Q: The target is the putative ABC transporter ATP-binding protein YxlF, from Bacillota.

Target sequence: MIEIKNLVKHYGQVVAVNDISFKVKEGEILGFLGPNGAGKSTTMNIITGYLPSTSGTVAVDGYDITTHPEEVKKRIGYLPEQPPLYKDMTVTEYLNFVSDLKKAPKNKKKSELSDIMELVGLTDHRKRLIDNLSKGYRQRVGLAQALIANPKVLILDEPTVGLDPKQIVEIRRVIKGLASDRTIILSTHILPEVSMICERVVIINKGQIAAEDTPDRLSSNLSKISKLNLTVKGDKDKVLKTLGNIPNVKYVTMTTKAEDSIFKYVLETKNNNDIREEIFFRMAENKMPILEMKPSAATLEDIFISVVNNTGITQTEEE

Starting minibinder: DLMKEAFEIIREFDDTGGYTDDEFSDYAFRIMAALNKYIATGDASELLRVIEELKIKVAEANV

Predicted starting complex, target first:
């Protein structure tokens, strides 16, 4: 159980975290989603004890980080976005070193490290210098070090960033497996990770919680039909004019020719209005039958953009 | 390399044996937090401070 209450962090006049509160249930994977500069890493550094808050409380299993920092720190494993790896060591040497720093039980050290290396897929690389590893395998070393001393809470900051697709899939599988007996907070701006791994999502923007729900409910609570893919039989110019005259149509574009007198279109609605019924009847009246009409499903990227815009926060700079 | 220096000095401090468990755990945590800040932001001020404190501790233990 992780409890965050009224958390605030100032850097001079900049309010990096502005009164956020949330809970993470035991055994839950919580996705912590937001643009760069939104307060994600600041919040995680406070939870881990790396950074003091300006005000508010952090409690892990009932222990407050300010009054019982040692109890909190021993319960947390932390993978920062760029783990501080000692490149002149082998994988085994580095993990032994971290085990000593964490004061892990020496009588179980060899078996623990062996099990961790097998879990994250490092066994065949255990004698390799870290300097000789790919970015994907360096990330696995970072995940392995976070697991030493069997922490019940994992804080994972952008755990798949910069990895190739095969490594991303393998690391997601490892993270999902870790949640069977651990609580996980996973920060990401990579939206598929949220939908594939996380049970709940907290969206943070400009240091504030903009939304908190399951990925599925966030998707269903956004505007239902903002873009439609249409296949229509009829003269291209007449179809475009008829569709463009429908109230609450923002834009319509012909994309491809399917067959003689059959074209495909993308239609965007104003204010996410559902105008499918109007489209159906209007096109039928004009004897231009719709052969296919399907919504472009809202992605988590669409949800994220909508939440950021609805909070009145300026758009993310040149990303 | 500043990261290499950090890892070497905390290991050297450990080898002295001239510390309490709480003292070692505090320095181990502080150096990892300072490394994280240095890597994330380029600000080495805290890392340099912890390294200097550890050098003093190692020197004192070798007297």
């Amino acid at each position: 159980m992780i409890e965050i209450k009224n958390l605030v962090k100032h850097y001079g006049q900049v309010v990096a975290v502005n009164d956020i509160s949330f809970k993470v249930k035991e055994g839950e994977i919580l996705g912590f989603l937001g643009p760069n500069g939104a307060g994600k890493s600041t919040t995680m550094n406070i939870i881990t004890g790396y950074l003091p808050s300006t005000s508010g409380t952090v409690a892990v299993d009932g222990y407050d980080i300010t009054t019982h920092p040692e109890e909190v720190k021993k319960r947390i494993g932390y993978l920062p976005e760029q783990p501080p790896l000692y490149k002149d060591m082998t994988v085994t040497e580095y993990l032994n070193f971290v085990s000593d720093l964490k004061k892990a039980p020496k009588n179980k050290k060899k078996s623990e490290l062996s099990d961790i290396m097998e879990l994250v897929g490092l066994t065949d690389h255990r004698k390799r210098l870290i300097d000789n590893l790919s970015k994907g395998y360096r990330q696995r070393v970072g995940l392995a070090q976070a697991l030493i001393a069997n922490p019940k809470v994992l804080i994972l900051d952008e755990p798949t960033v910069g990895l190739d697709p095969k490594q991303i899939v393998e690391i997601r599988r490892v993270i999902k497996g870790l949640a069977s007996d651990r609580t996980i907070i996973l920060s990401t701006h990579i939206l598929p990770e949220v939908s594939m791994i996380c049970e709940r999502v907290v969206i943070i923007n400009k240091g504030q919680i903009a939304a908190e729900d399951t990925p599925d409910r966030l998707s269903s609570n956004l505007s239902k039909i903002s873009k439609l893919n249409l296949t229509v039989k009829g003269d291209k110019d007449k179809v475009l004019k008829t569709l463009g005259n429908i109230p609450n149509v923002k834009y319509v574009t012909m994309t491809t020719k399917a067959e003689d007198s059959i074209f495909k279109y993308v239609l965007e609605t104003k204010n996410n209005n559902d105008i499918r019924e109007e489209i159906f009847f209007r096109m039928a009246e004009n004897k231009m039958p719709i052969l296919e009409m399907k919504p472009s499903a809202a992605t988590l990227e669409d949800i994220f953009i909508s939440v950021v815009n609805n909070t009145g926060i300026t758009q993310t700079e040149e990303e | 390399d500043l990261m290499k220096e950090a890892f070497e000095i905390i290991r050297e401090f450990d080898d002295t044996g001239g510390y309490t468990d709480d003292e070692f755990s505090d320095y181990a945590f502080r150096i990892m937090a300072a490394l994280n800040k240095y890597i994330a932001t380029g600000d080495a001020s805290e890392l340099l401070r912890v390294i200097e404190e550890l050098k003093i501790k190692v020197a004192e233990a070798n007297v």

A: All structures and binding effects here are predictions from modelled interfaces, not measurements.

Q: What happens with arginine in place of the binder's Lys4 and aspartate in place of Ala33?

A: Lys4 touches target Tyr86 and forms a salt bridge with Asp88; Ala33 rests on target Tyr50. Predicted affinity falls, and no reliable pose emerges. A charge against the tyrosine ring may be costly, but neither replacement is isolated.

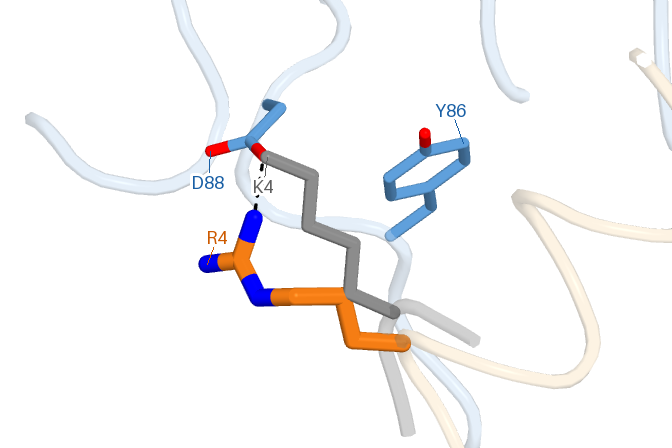
Arginine in place of Lys4 near target Tyr86 and Asp88, with the old side chain gray, the new orange and target residues blue. Each close-up shows one of several predicted models, with close polar atoms joined by dashes; a bond that most other predictions lack is treated as absent in the text.

Q: And glutamate in place of Met3?

A: Met3 lies against target Pro84. The predicted loss is large, and the binder's placement becomes uncertain. This design probably depends on methionine's nonpolar contact.

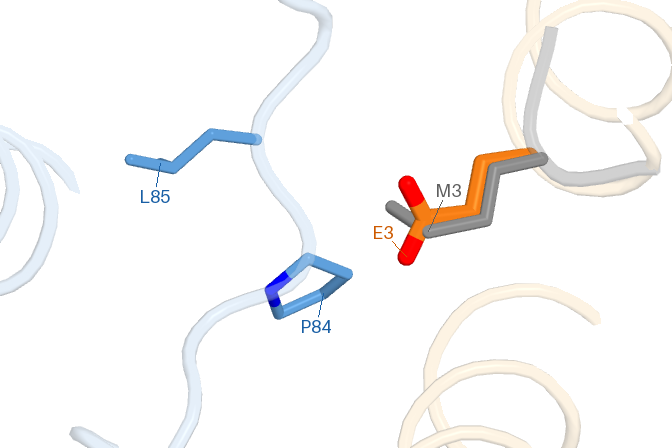
Glutamate in place of Met3, overlaid on the earlier pose, near target Pro84 and Leu85.

Q: What about histidine in place of Phe29?

A: Phe29 covers target Gly49, Tyr50 and Lys73. Predicted affinity falls sharply, with no dependable pose. The smaller, more polar ring likely fills this patch poorly.

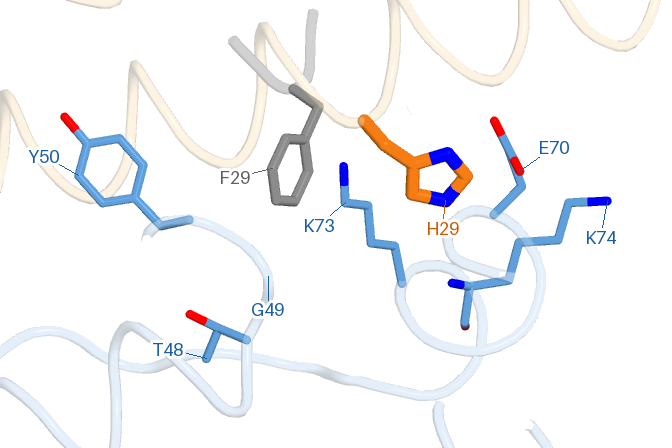
Histidine in place of Phe29, near target Gly49, Tyr50 and Lys73.

Q: Suppose a variant has glutamine in place of Met3, leucine in place of Phe24, and glycine in place of both Ala28 and Ala34?

A: On the target, Met3 meets Pro84, Phe24 meets Leu101 and Lys103, and Ala28 meets Leu101; Ala34 has no stable partner. A large predicted loss follows, leaving the pose unresolved. Reduced packing could contribute, as could glycines loosening the second helix.

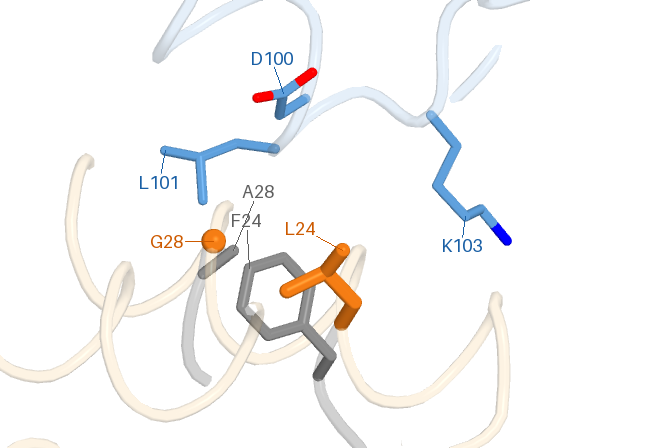
Leucine in place of Phe24 and glycine in place of Ala28, near target Leu101 and Lys103.

Q: How does arginine in place of Lys4 fare with phenylalanine in place of Ala33?

A: Lys4 engages target Tyr86 and Asp88, and Ala33 target Tyr50. Predicted affinity falls. Both new residues keep their tyrosine contacts, but the salt bridge disappears, a possible cause. Binder Asn36 also shifts from target Tyr50 to Pro80.

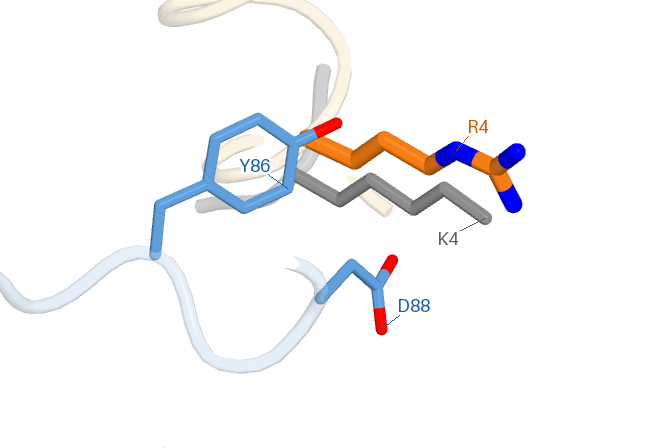
Arginine in place of Lys4, beside target Tyr86 and Asp88.

Q: What about valine in place of Phe24 and phenylalanine in place of Lys37?

A: Phe24 touches target Leu101 and Lys103; Lys37 has no lasting contact. The predicted gain is large, making this the current lead. Val24 keeps only Lys103, and Phe37 has no steady partner. Binder Asp21 reaches target Lys103 and binder Met32 reaches target Pro84, while the first helix loses some contacts. The smaller valine may let the second helix settle differently, though either replacement could be responsible.

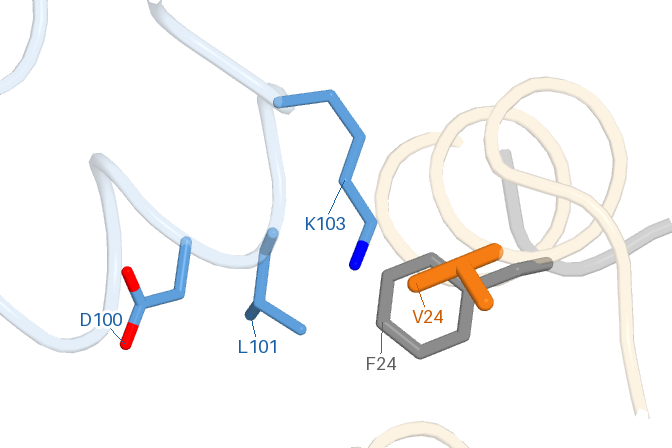
Valine in place of Phe24, near target Leu101 and Lys103.

Q: And methionine in place of Ala28 with glutamine in place of Phe29?

A: Ala28 sits against target Leu101, and Phe29 against target Gly49, Tyr50 and Lys73. Predicted affinity drops steeply, without a trustworthy pose. Losing phenylalanine is a likely cause, given the histidine result; methionine may add crowding.

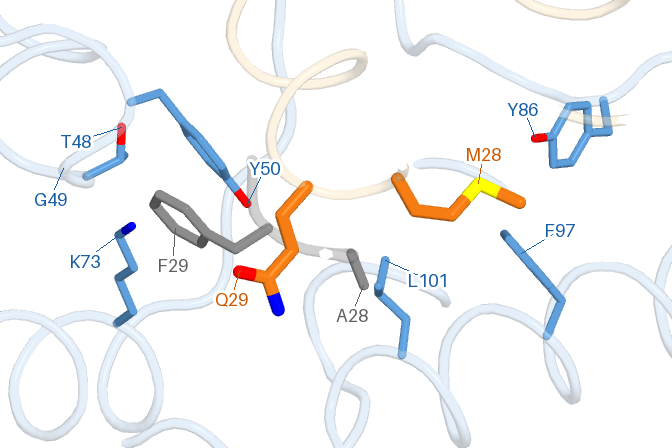
Methionine in place of Ala28 and glutamine in place of Phe29, near target Tyr50, Lys73 and Leu101.

Q: What does valine in place of Asn36 do?

A: Asn36 hydrogen-bonds to target Asn45 and touches Tyr50. Predicted affinity rises, and this variant becomes the current lead. Val36 gives up the hydrogen bond but nestles among target Tyr50, Pro80 and Pro84, whose rings probably suit a nonpolar neighbor. Binder Lys4 and Glu8 also regain target Tyr86.

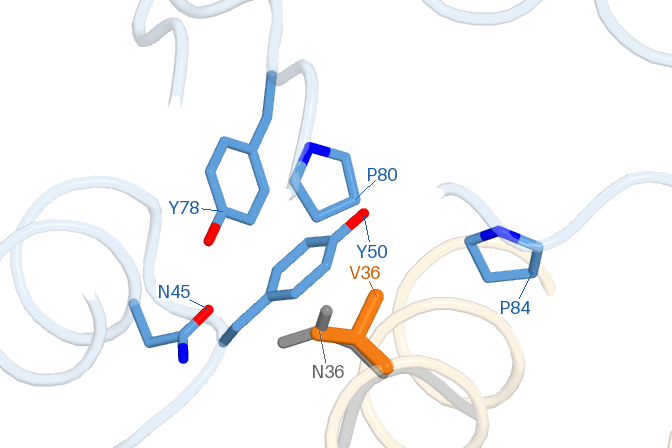
Valine in place of Asn36, near target Asn45, Tyr50, Pro80 and Pro84.

Q: How about proline in place of Ala33 and leucine in place of Ile39?

A: Ala33 contacts target Tyr50, and Ile39 target Gln82 and Pro84. The result is a large predicted loss with no clear binding arrangement. Proline, lacking a backbone amide hydrogen, may disrupt the second helix.

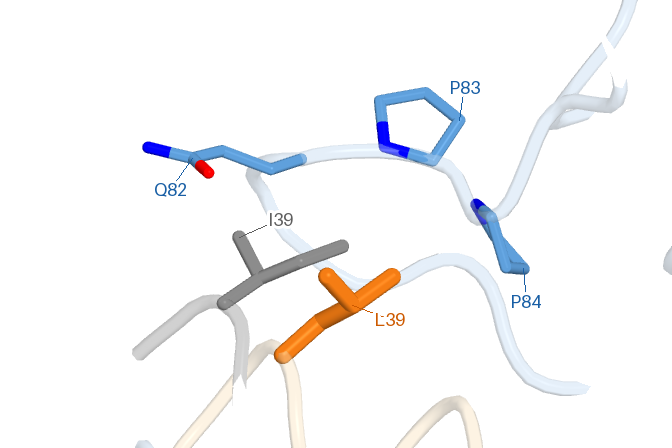
Leucine in place of Ile39, near target Gln82 and Pro84.

Q: And lysine in place of Asp14 with leucine in place of Val24?

A: Asp14 touches target Leu101 and pairs with Lys103, which binder Val24 also contacts. Predicted affinity is about unchanged, so neither is kept. Lys14 lies on target Phe97 and forms a salt bridge with Asp100, while Leu24 reaches target Leu101. Trading one bridge for another may roughly balance out.

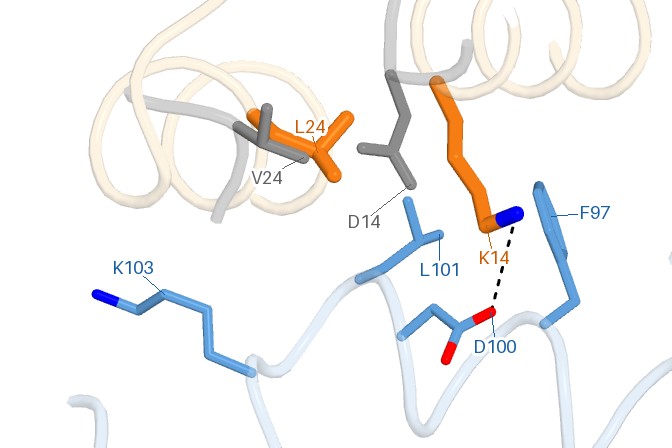
Lysine in place of Asp14 and leucine in place of Val24, near target Phe97, Asp100, Leu101 and Lys103.

Q: What comes of asparagine in place of Val36 and valine in place of Ile39?

A: Val36 contacts target Tyr50, Pro80 and Pro84; Ile39 contacts target Gln82 and Pro84. Predicted affinity falls. Both positions lose Pro84, as does binder Met32, suggesting that covering this proline matters.

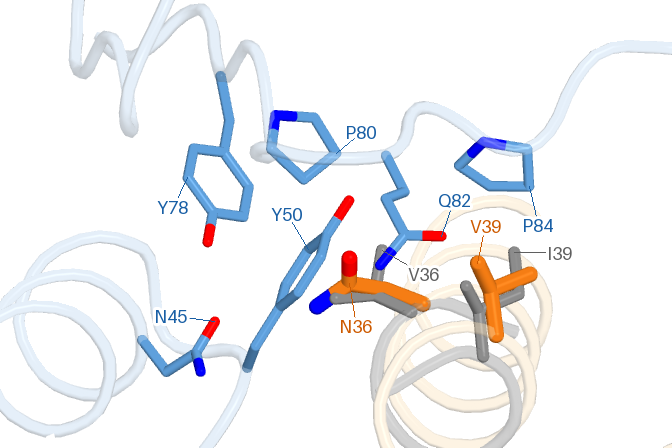
Asparagine in place of Val36 and valine in place of Ile39, near target Tyr50, Pro80, Gln82 and Pro84.

Q: What about glutamate in place of Met3, aspartate in place of Glu8, lysine in place of Asp14 and glutamine in place of Ala40?

A: On the target, Met3 touches Pro84, Glu8 hydrogen-bonds to Tyr86, and Asp14 meets Leu101 and Lys103; Ala40 has no regular partner. Together the replacements bring a predicted gain and enter the current lead.

Glu3 keeps Pro84 and hydrogen-bonds to the backbone of target Leu85. Asp8 retains the Tyr86 bond, though near the like-charged target Asp88. Lys14 pairs with target Asp100, Gln40 hydrogen-bonds to target Asn45, and binder Asp22 pairs with target Lys103. These polar links may explain the gain, but no single replacement can be credited. Glu3 alone causes a large predicted loss in the starting design, so context apparently matters.

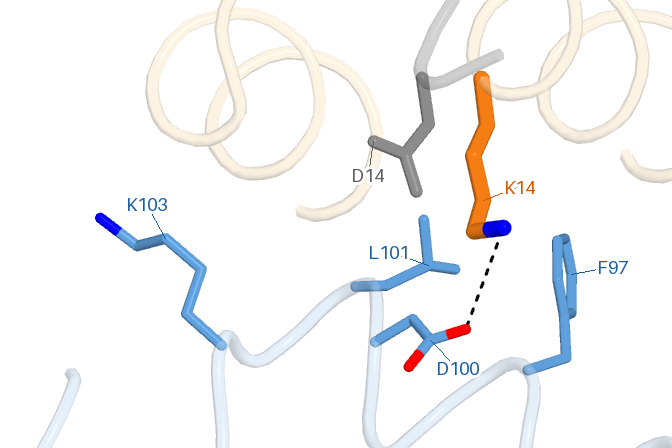
Lysine in place of Asp14, near target Phe97, Asp100 and Lys103.

Q: And isoleucine in place of Phe7 with tyrosine in place of Asp22?

A: Phe7 sits among target Pro84, Leu85, Tyr86 and Tyr94; Asp22 bridges to target Lys103. Predicted affinity falls sharply. Ile7 retains only Tyr86, and Tyr22 merely grazes Lys103. Lost ring packing and lost charge pairing may both contribute.

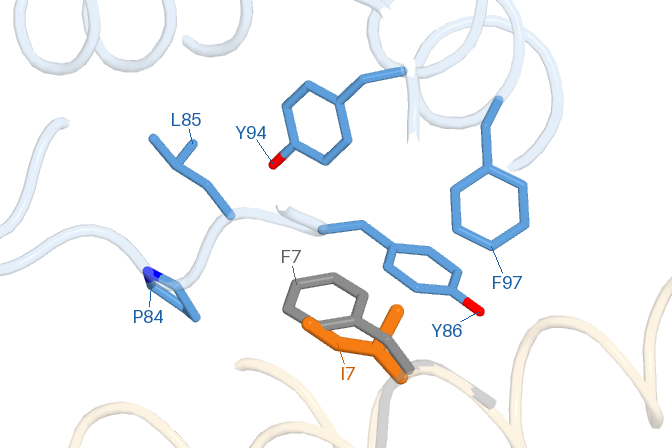
Isoleucine in place of Phe7, near target Pro84, Leu85, Tyr86 and Tyr94.

Q: What does leucine in place of Ile39 do alone?

A: Ile39 rests on target Gln82 and Pro84. Predicted affinity holds roughly level, and the current lead keeps isoleucine. Leu39 still covers Pro84 and makes a backbone hydrogen bond to Gln82. This tolerance points toward proline as the problem in the earlier pairing.

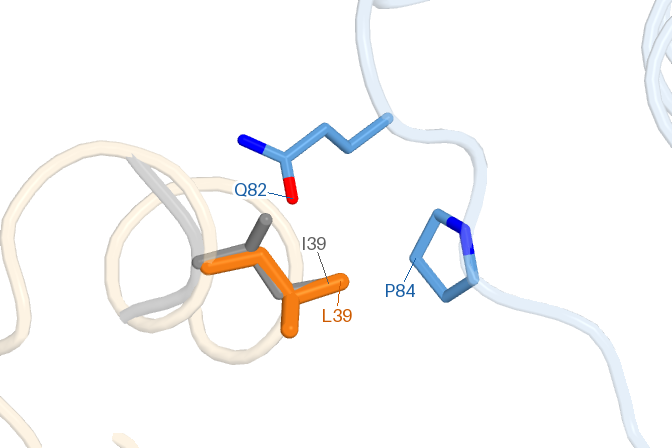
Leucine in place of Ile39, beside target Gln82 and Pro84.

Q: How about tyrosine in place of Phe7, glutamate in place of Asp8, and lysine in place of both Phe37 and Ala61?

A: Phe7 occupies the site around target Tyr94, Asp8 bonds to target Tyr86, and Phe37 now touches target Tyr11 and Leu51. Ala61, on the third helix, has no consistent contact. The predicted loss is large and the pose uncertain. Added polarity at positions 7 and 37 may spoil nonpolar packing.

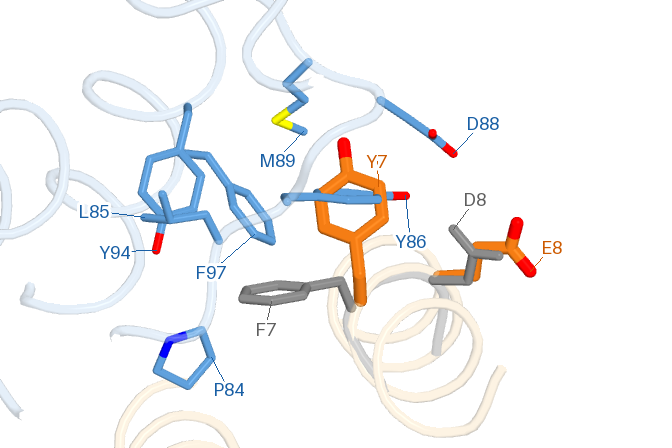
Tyrosine in place of Phe7 and glutamate in place of Asp8, overlaid on the earlier pose, near target Tyr86, Asp88 and Tyr94.

Q: And tryptophan in place of Asp8 with glutamate in place of Val36?

A: Asp8 bonds to target Tyr86; Val36 lies among target Tyr50, Pro80 and Pro84. Predicted affinity falls steeply, and no convincing pose remains. Burying a charge at position 36 is a plausible cause, though tryptophan's bulk may also interfere.

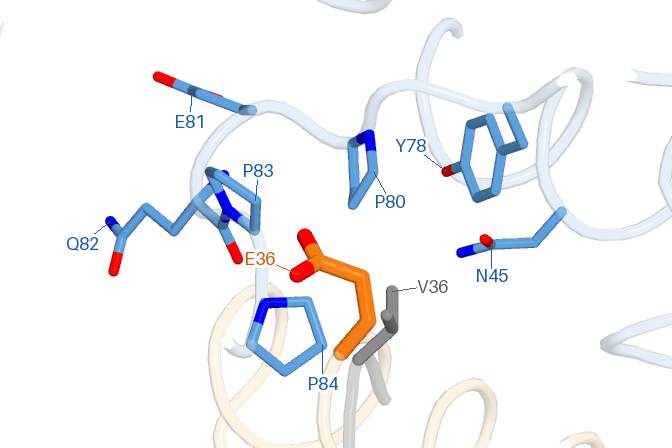
Glutamate in place of Val36, near target Asn45, Pro80 and Pro84.

Q: Which design is best overall?

A: The current lead, with a large predicted gain over the start. It carries Glu3, Asp8, Lys14, Val24, Val36, Phe37 and Gln40.

Its sequence: DLEKEAFDIIREFKDTGGYTDDEVSDYAFRIMAALVFYIQTGDASELLRVIEELKIKVAEANV

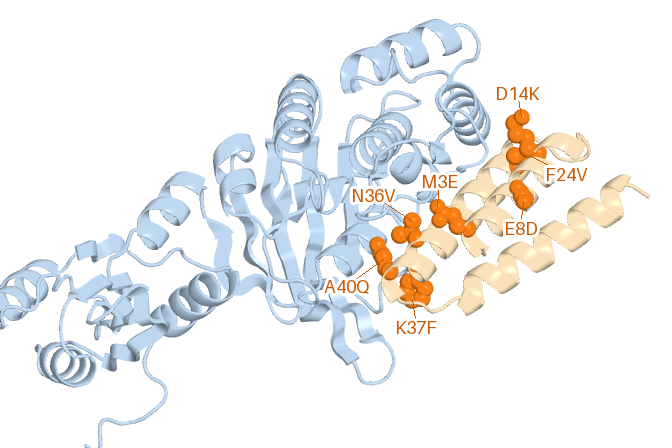
The whole final complex, with the target pale blue, the binder pale orange and side chains that differ from the start as orange spheres.

Q: What does this target want from a binder?

A: The predictions favor a nonpolar core on two binder helices: Phe7 against target Pro84, Leu85, Tyr86 and Tyr94; Phe29 against target Gly49, Tyr50 and Lys73; and Val36 plus isoleucine or leucine at 39 over target Pro84. Val24 and Phe37 are favored as a pair. Around the core, polar links are favored as a group, from binder Glu3, Lys14, Asp22 and Gln40 to the target's Leu85 backbone, Asp100, Lys103 and Asn45, respectively.

They disfavor polar replacements at binder position 29. With less certainty, because the replacements come in combinations, they also argue against changing Phe7, putting arginine at 4 or a charge at 33 or 36, and introducing glycine or proline into the second helix.